# Designing an antibody Fv against a sensory rhodopsin transducer

Target sequence: MSEALGKKVWAFPDAFLPAKGHPYKTTNHGDQFSHESLCIINYDKNSAEIVLDFLYEDQDPIENYIFTMKGKRSIHLRLDDIEINNQKLPREKPYSIVLKSNINVVAQLSRLDTTSEHNAFMTAMGWGSDV

Starting Fv: VH: QVQLTESGPGLVAPSQSLSITCTVSGFHEVIEFDHWVRQPPGKGLEWLVVILGESTKYYNSALKSRLSISKDNSKSQVFLKMNSLQTDDTAMYYCARDYSIDYWGQGTTLTVSS VL: DIELTQSPATLSVTPGDSVSLSCRASQSVGEYLHWYQQKSHESPRLLIKYDDERVSGIPSRFSGSGSGTDFTLSINSVETEDFGMYFCQQDYSIPRTFGGGTKLEIK

Predicted complex (target, then binder):
Amino acid sequence: MSEALGKKVWAFPDAFLPAKGHPYKTTNHGDQFSHESLCIINYDKNSAEIVLDFLYEDQDPIENYIFTMKGKRSIHLRLDDIEINNQKLPREKPYSIVLKSNINVVAQLSRLDTTSEHNAFMTAMGWGSDV
Amino acid sequence: QVQLTESGPGLVAPSQSLSITCTVSGFHEVIEFDHWVRQPPGKGLEWLVVILGESTKYYNSALKSRLSISKDNSKSQVFLKMNSLQTDDTAMYYCARDYSIDYWGQGTTLTVSS
Amino acid sequence: DIELTQSPATLSVTPGDSVSLSCRASQSVGEYLHWYQQKSHESPRLLIKYDDERVSGIPSRFSGSGSGTDFTLSINSVETEDFGMYFCQQDYSIPRTFGGGTKLEIK
């Protein structure tokens, strides 16, 4: 009996990297600045091969960010840290994320916004799709 | 099943260009990496180029000035061009698929000879 | 380019023997090291991906180990269909590169 956890395609329609903001301390992570994390579980024994596409309102997509993750692992990919063609994703622009994987994964987006005195946290599960 | 079939000219004179086609059939995955790899007779394997989607391409830097890759998704075909052929370009040319290069065609032989 | 050095160049064995094939990378490739088998007049066949992940349908007598710069393909109790060439391949950096191969032949 095989239980496939997750889906091969995930959409996150509402992503946003705020301005860097000011440092904010949490109990578990030290100083934090504004960012988004793409949080992924691979519960399969095999490595996942993942491609991200980033869609924007006013510019062409930034496509084909590629990475792998080992089986039976969890990762938190900092979207403020990734580089495509030696460029980081733009801050202060609304965007969407499409995640494609060769095997089933589960994905969640989280955001910390430290641009004001009232730090804001957001998390959303992705929309998983079978294709 | 995914199947890949190469077709090409077989014999080409030096200084001319190679054009070979890979036809892909079978079950379609959500991520498609298409590679070209060559193997000179009795020698090892040399990775040449990959295309992901229609626009993302990575080349073996030693050969980049002579290579181009393109796809026609409506025909499920991948194309390799190589210019300025020399006798040491004689090899079996394979197309292959997936990030980890799981699926291989049977190959097509190119002989560069006058 | 990352150079992969395979040793030995040729390994002569009797069916039933267990063997180890070595692949050494010129710099660390983490776990991004794959193993292929190629029999005479055939296309390469992926055996092991990401250091130690056996591909579906590959017999359990094949296993991979190592990390960084030193990798090993092990064949426990070689069978007659196992004779042929074995290549390692890295995809840590571009260009992807293959080792020169180890020929496994009957003694």

The target was a sensory rhodopsin transducer from Pseudomonadota, possibly one domain of it. Antibody residues carry the prefix H: for the heavy chain or L: for the light chain, and target residues have none. Numbering is sequential along each chain. All structures and effects on binding described here were predicted by a model, and none was measured in a laboratory.

The site covered several strands and neighboring loops. H:I31, H:F33 and H:L52 lay over a hydrophobic patch formed by V51 and I66, while H:T56 hydrogen-bonded to N64 and H:Y99 rested against E49, I66 and T68. The light chain met a more polar surface: L:Y32 and L:Y50 hydrogen-bonded to T68 and E49, respectively, and L:E31, L:D52 and L:E53 formed salt bridges with K70.

1. H:S100T, in CDR-H3, ranked about level with the starting design and was not kept. Serine only grazed E49, as did threonine, so the added methyl group apparently found little to do. The salt bridge between L:E53 and K70 disappeared without evident cost.

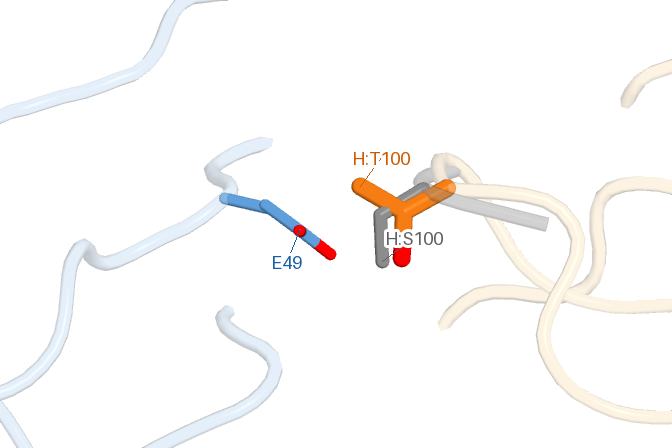
H:S100T beside E49, with the old side chain in gray, the new one in orange and the target in blue. Throughout, dashed lines are the polar contacts of just the one model drawn; only those that persist from model to model count as bonds in the text.

2. L:E31I, in CDR-L1, ranked higher and became the best design so far. Isoleucine gave up the glutamate's salt bridge but still lay against K70 and also reached T68. L:Y32 gained a hydrogen bond to the T68 backbone and L:Y50 gained one to T68, although H:L52 lost contact with V51 and I66, and H:Y99 with T68. With other acidic residues near K70, a closer fit around T68 was probably worth more than this charge pair.

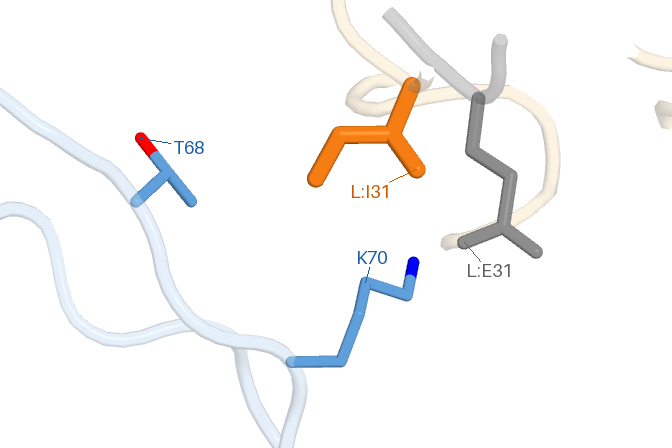
L:E31I with target residues T68 and K70.

3. H:Y58W + L:Y50D ranked far lower and was dropped. The model could not place this mutant reliably on the target. H:Y58 had only brushed N64, whereas L:Y50, in CDR-L2, had lain against S47, E49 and T68 and hydrogen-bonded to E49, T68 and K70. Replacing that ring with a short acid near E49 seemed the likelier cause, but neither change was tested alone.

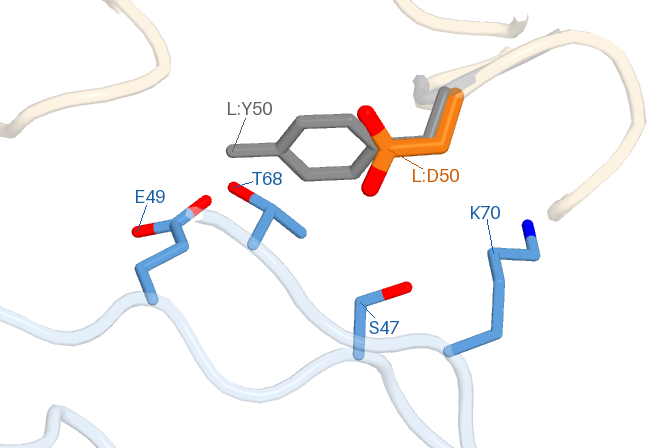
L:Y50D overlaid on the earlier pose, with S47, E49, T68 and K70.

4. With L:V29I, the design ranked lower, so valine stayed. Neither side chain at this CDR-L1 position touched the target consistently. Nevertheless, L:I31 lost its contact with T68, L:Y32 its bond to the T68 backbone, and H:V30 its contact with V131. The extra bulk may have nudged the loop that presented L:I31 and L:Y32.

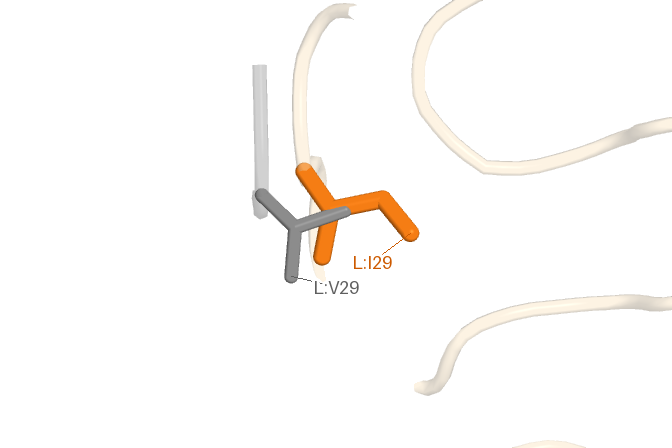
L:V29I, with no target residue near enough to draw.

5. H:G53Q + H:S100T ranked far lower, and neither change was kept. No dependable binding pose emerged. H:G53, in CDR-H2, had made no lasting target contact, while H:S100 by now hydrogen-bonded to E49. Glycine allows backbone shapes that glutamine disfavors, which might explain the fall. However, threonine had been neutral only in the starting design, so it could have contributed here.

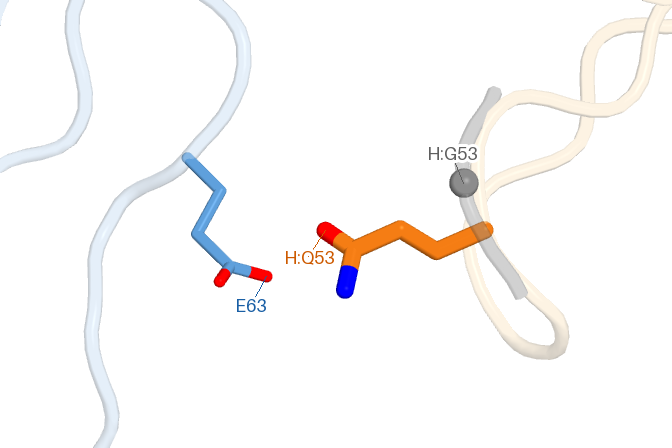
H:G53Q overlaid on the earlier pose, near E63.

6. The mutant H:Y99R + L:Y32N ranked lower and was set aside. Arginine preserved the contacts with E49 and I66 and added a hydrogen bond to T68. Asparagine, however, scarcely reached T68, where L:Y32 had both packed and bonded to the backbone. L:I31 also lost its contact with T68, and L:Y50 its hydrogen bond there. The light chain's looser fit plausibly outweighed the new bond, though the two changes were not separated.

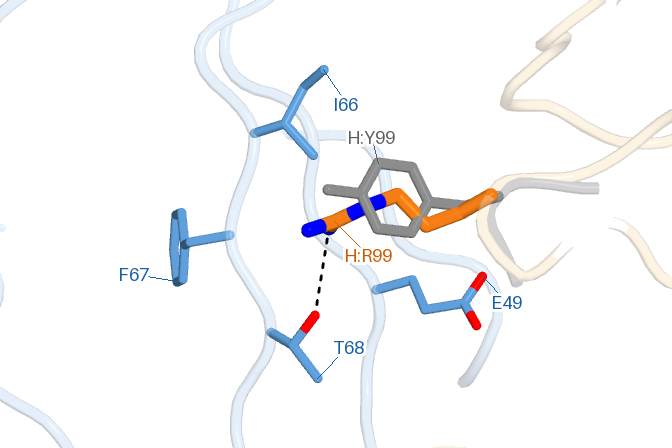
H:Y99R among E49, I66, F67 and T68.

7. H:L52N, in CDR-H2, ranked far lower and was discarded. Leucine had rested against N64, and with asparagine the model found no convincing placement for the antibody. A short polar amide beside the hydrophobic patch may have been costly to bury without a suitable partner, but there were no reliable new contacts to support this idea.

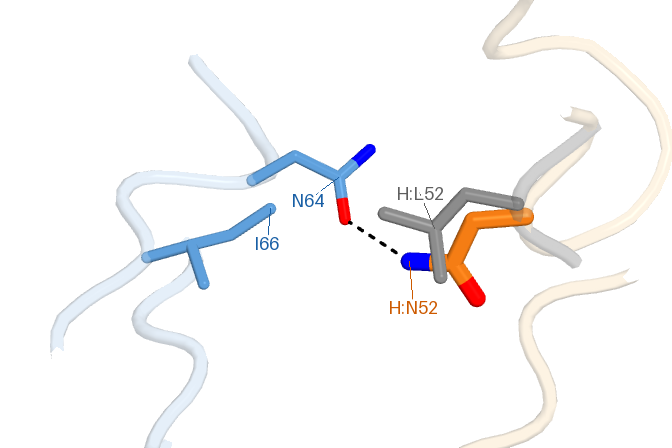
H:L52N next to N64 and I66.

8. H:L52V + H:Y99L ranked higher, and both changes joined L:E31I in the best design so far. Valine only skimmed N64, where leucine had packed, while H:L99 kept the tyrosine's contacts with E49 and I66. An aromatic ring thus appeared unnecessary at H:99. The contacts did not explain the gain, and neither change could be credited alone.

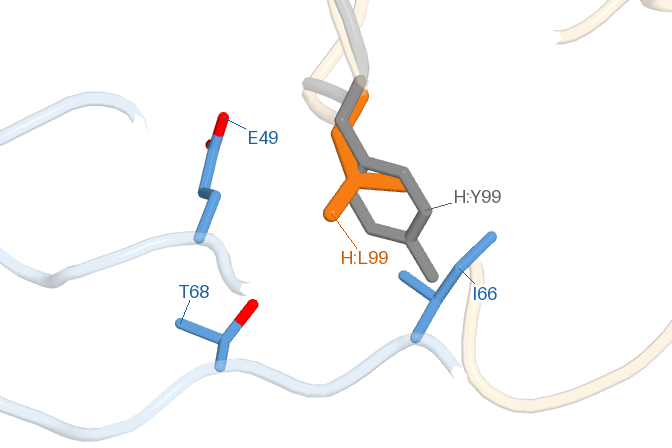
H:Y99L with E49, I66 and T68.

9. Combining L:I31N + L:Y32W gave a mutant that ranked far lower and was not kept. Its position on the target was uncertain. The pair removed both the isoleucine lying against T68 and K70 and the tyrosine bonded to the T68 backbone. Asparagine offers less nonpolar surface, and tryptophan is bulkier and lacks a hydroxyl, so either could have spoiled the fit.

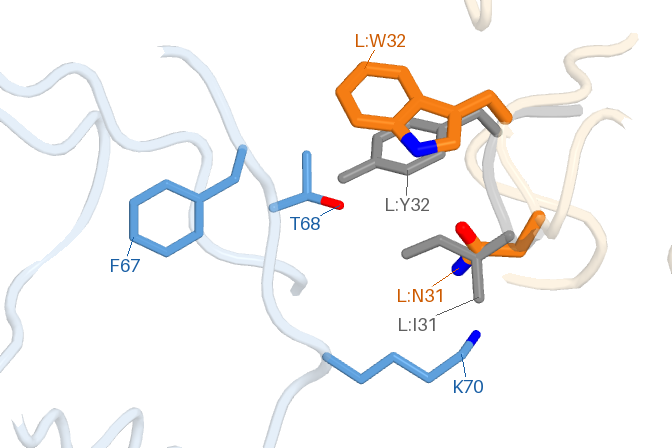
L:I31N + L:Y32W near F67, T68 and K70.

10. H:V52R ranked higher and was carried into the best design so far. Where valine had hardly touched N64, arginine hydrogen-bonded to it and formed a salt bridge with D53. Its length and positive charge apparently recruited a partner unavailable to the shorter residues. That seemed to outweigh the nearby like charge of K100 and the loss of packing between H:F33 and V51 and between H:T56 and N64.

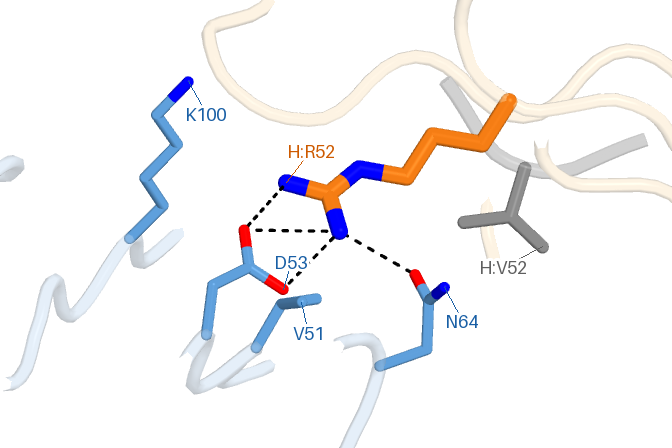
H:V52R among V51, D53, N64 and K100.

11. L:D51A, in CDR-L2, ranked far lower, so aspartate was retained. Neither residue made a persistent target contact, yet the antibody shifted on the target and L:I31 lost touch with T68. The aspartate may have supported the shape of the light-chain loops, although its target contacts offered no direct explanation.

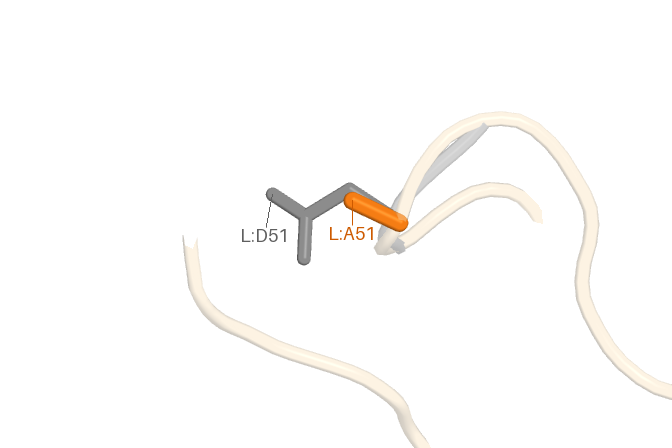
L:D51A, with the earlier binder overlaid on the new pose and no target residue near enough to draw.

12. H:F33Y + L:Y32H ranked far lower and was rejected. In CDR-H1, tyrosine kept the phenylalanine's contact with I66, reached V51 and hydrogen-bonded to N64. Histidine at L:32 lost the backbone bond and only grazed T68, and L:I31 lost its T68 contact too. As in mutant 6, heavy-chain gains accompanied losses around T68, suggesting that L:Y32 mattered, though it was never changed alone.

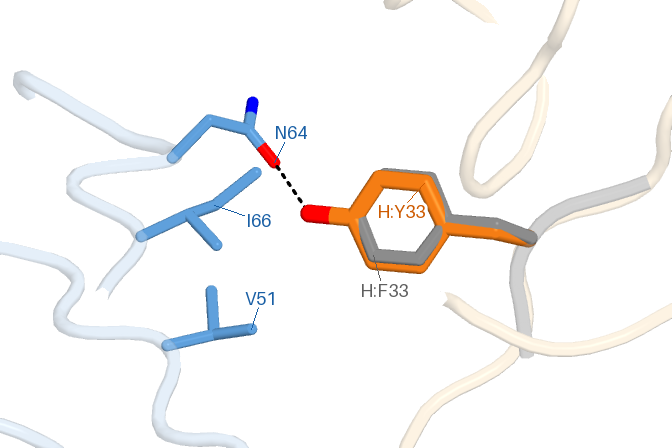
H:F33Y with V51, N64 and I66.

13. The single change H:Y58D ranked far lower and was not adopted. Tyrosine at this CDR-H2 position had lightly touched N64, and aspartate made no stable contact. So small a difference did not account for the drop. The ring may have supported its own loop, or the new charge may have disturbed H:R52.

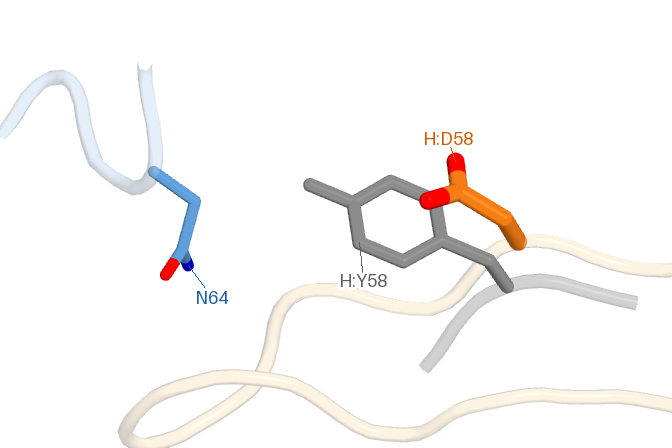
H:Y58D near N64.

14. H:E29G + H:R52V ranked lower, leaving the best design so far unchanged. Glycine lost the glutamate's marginal contact with K8. Valine rested against N64, and H:T56 regained its packing there, but the arginine's salt bridge to D53 and hydrogen bond to N64 were gone. This agreed with mutant 10, although H:E29G could have contributed.

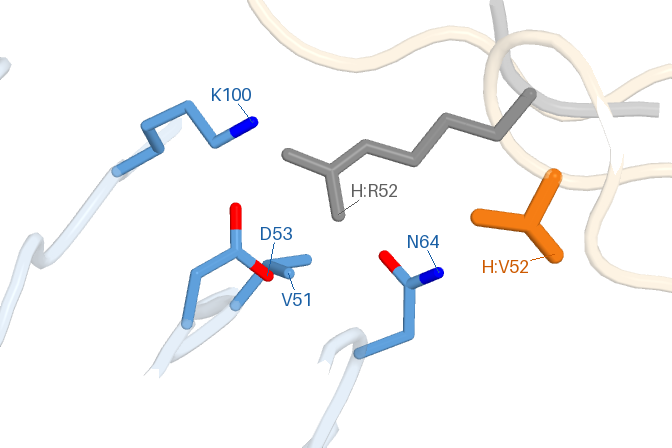
H:R52V with V51, D53, N64 and K100.

The best design overall was mutant 10, which differed from the start by H:L52R + H:Y99L + L:E31I. It ranked far higher than the starting design, and its interface was predicted with confidence.

Final Fv: VH: QVQLTESGPGLVAPSQSLSITCTVSGFHEVIEFDHWVRQPPGKGLEWLVVIRGESTKYYNSALKSRLSISKDNSKSQVFLKMNSLQTDDTAMYYCARDLSIDYWGQGTTLTVSS VL: DIELTQSPATLSVTPGDSVSLSCRASQSVGIYLHWYQQKSHESPRLLIKYDDERVSGIPSRFSGSGSGTDFTLSINSVETEDFGMYFCQQDYSIPRTFGGGTKLEIK

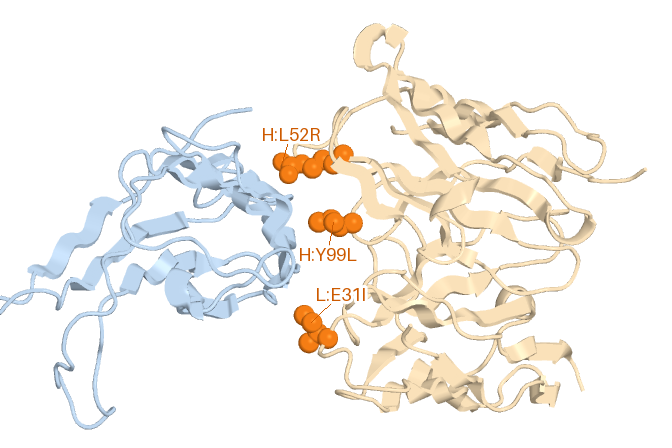
The final complex, with the target in pale blue, the binder in pale orange and side chains that differ from the start as orange spheres.

The predictions favored a light chain fitted closely around T68, with a nonpolar isoleucine at L:31 and tyrosines at L:32 and L:50 that could both pack and hydrogen-bond. Alongside them, L:D52 paired with K70 and L:E53 bonded to S47. On the heavy chain, they favored a long, positive arginine at H:52 to reach D53 and N64. Hydrophobic H:I31, H:F33 and H:L99 covered V51 and I66, H:V30 met V9 and V131, and the small hydroxyl residues H:T56 and H:S100 bonded to N64 and E49.

The predictions disfavored asparagine at H:52, aspartate at H:58 and every combination that replaced L:Y32, L:Y50 or H:G53. They also favored keeping L:V29 and L:D51, which made no steady contact themselves but appeared to position the residues that did.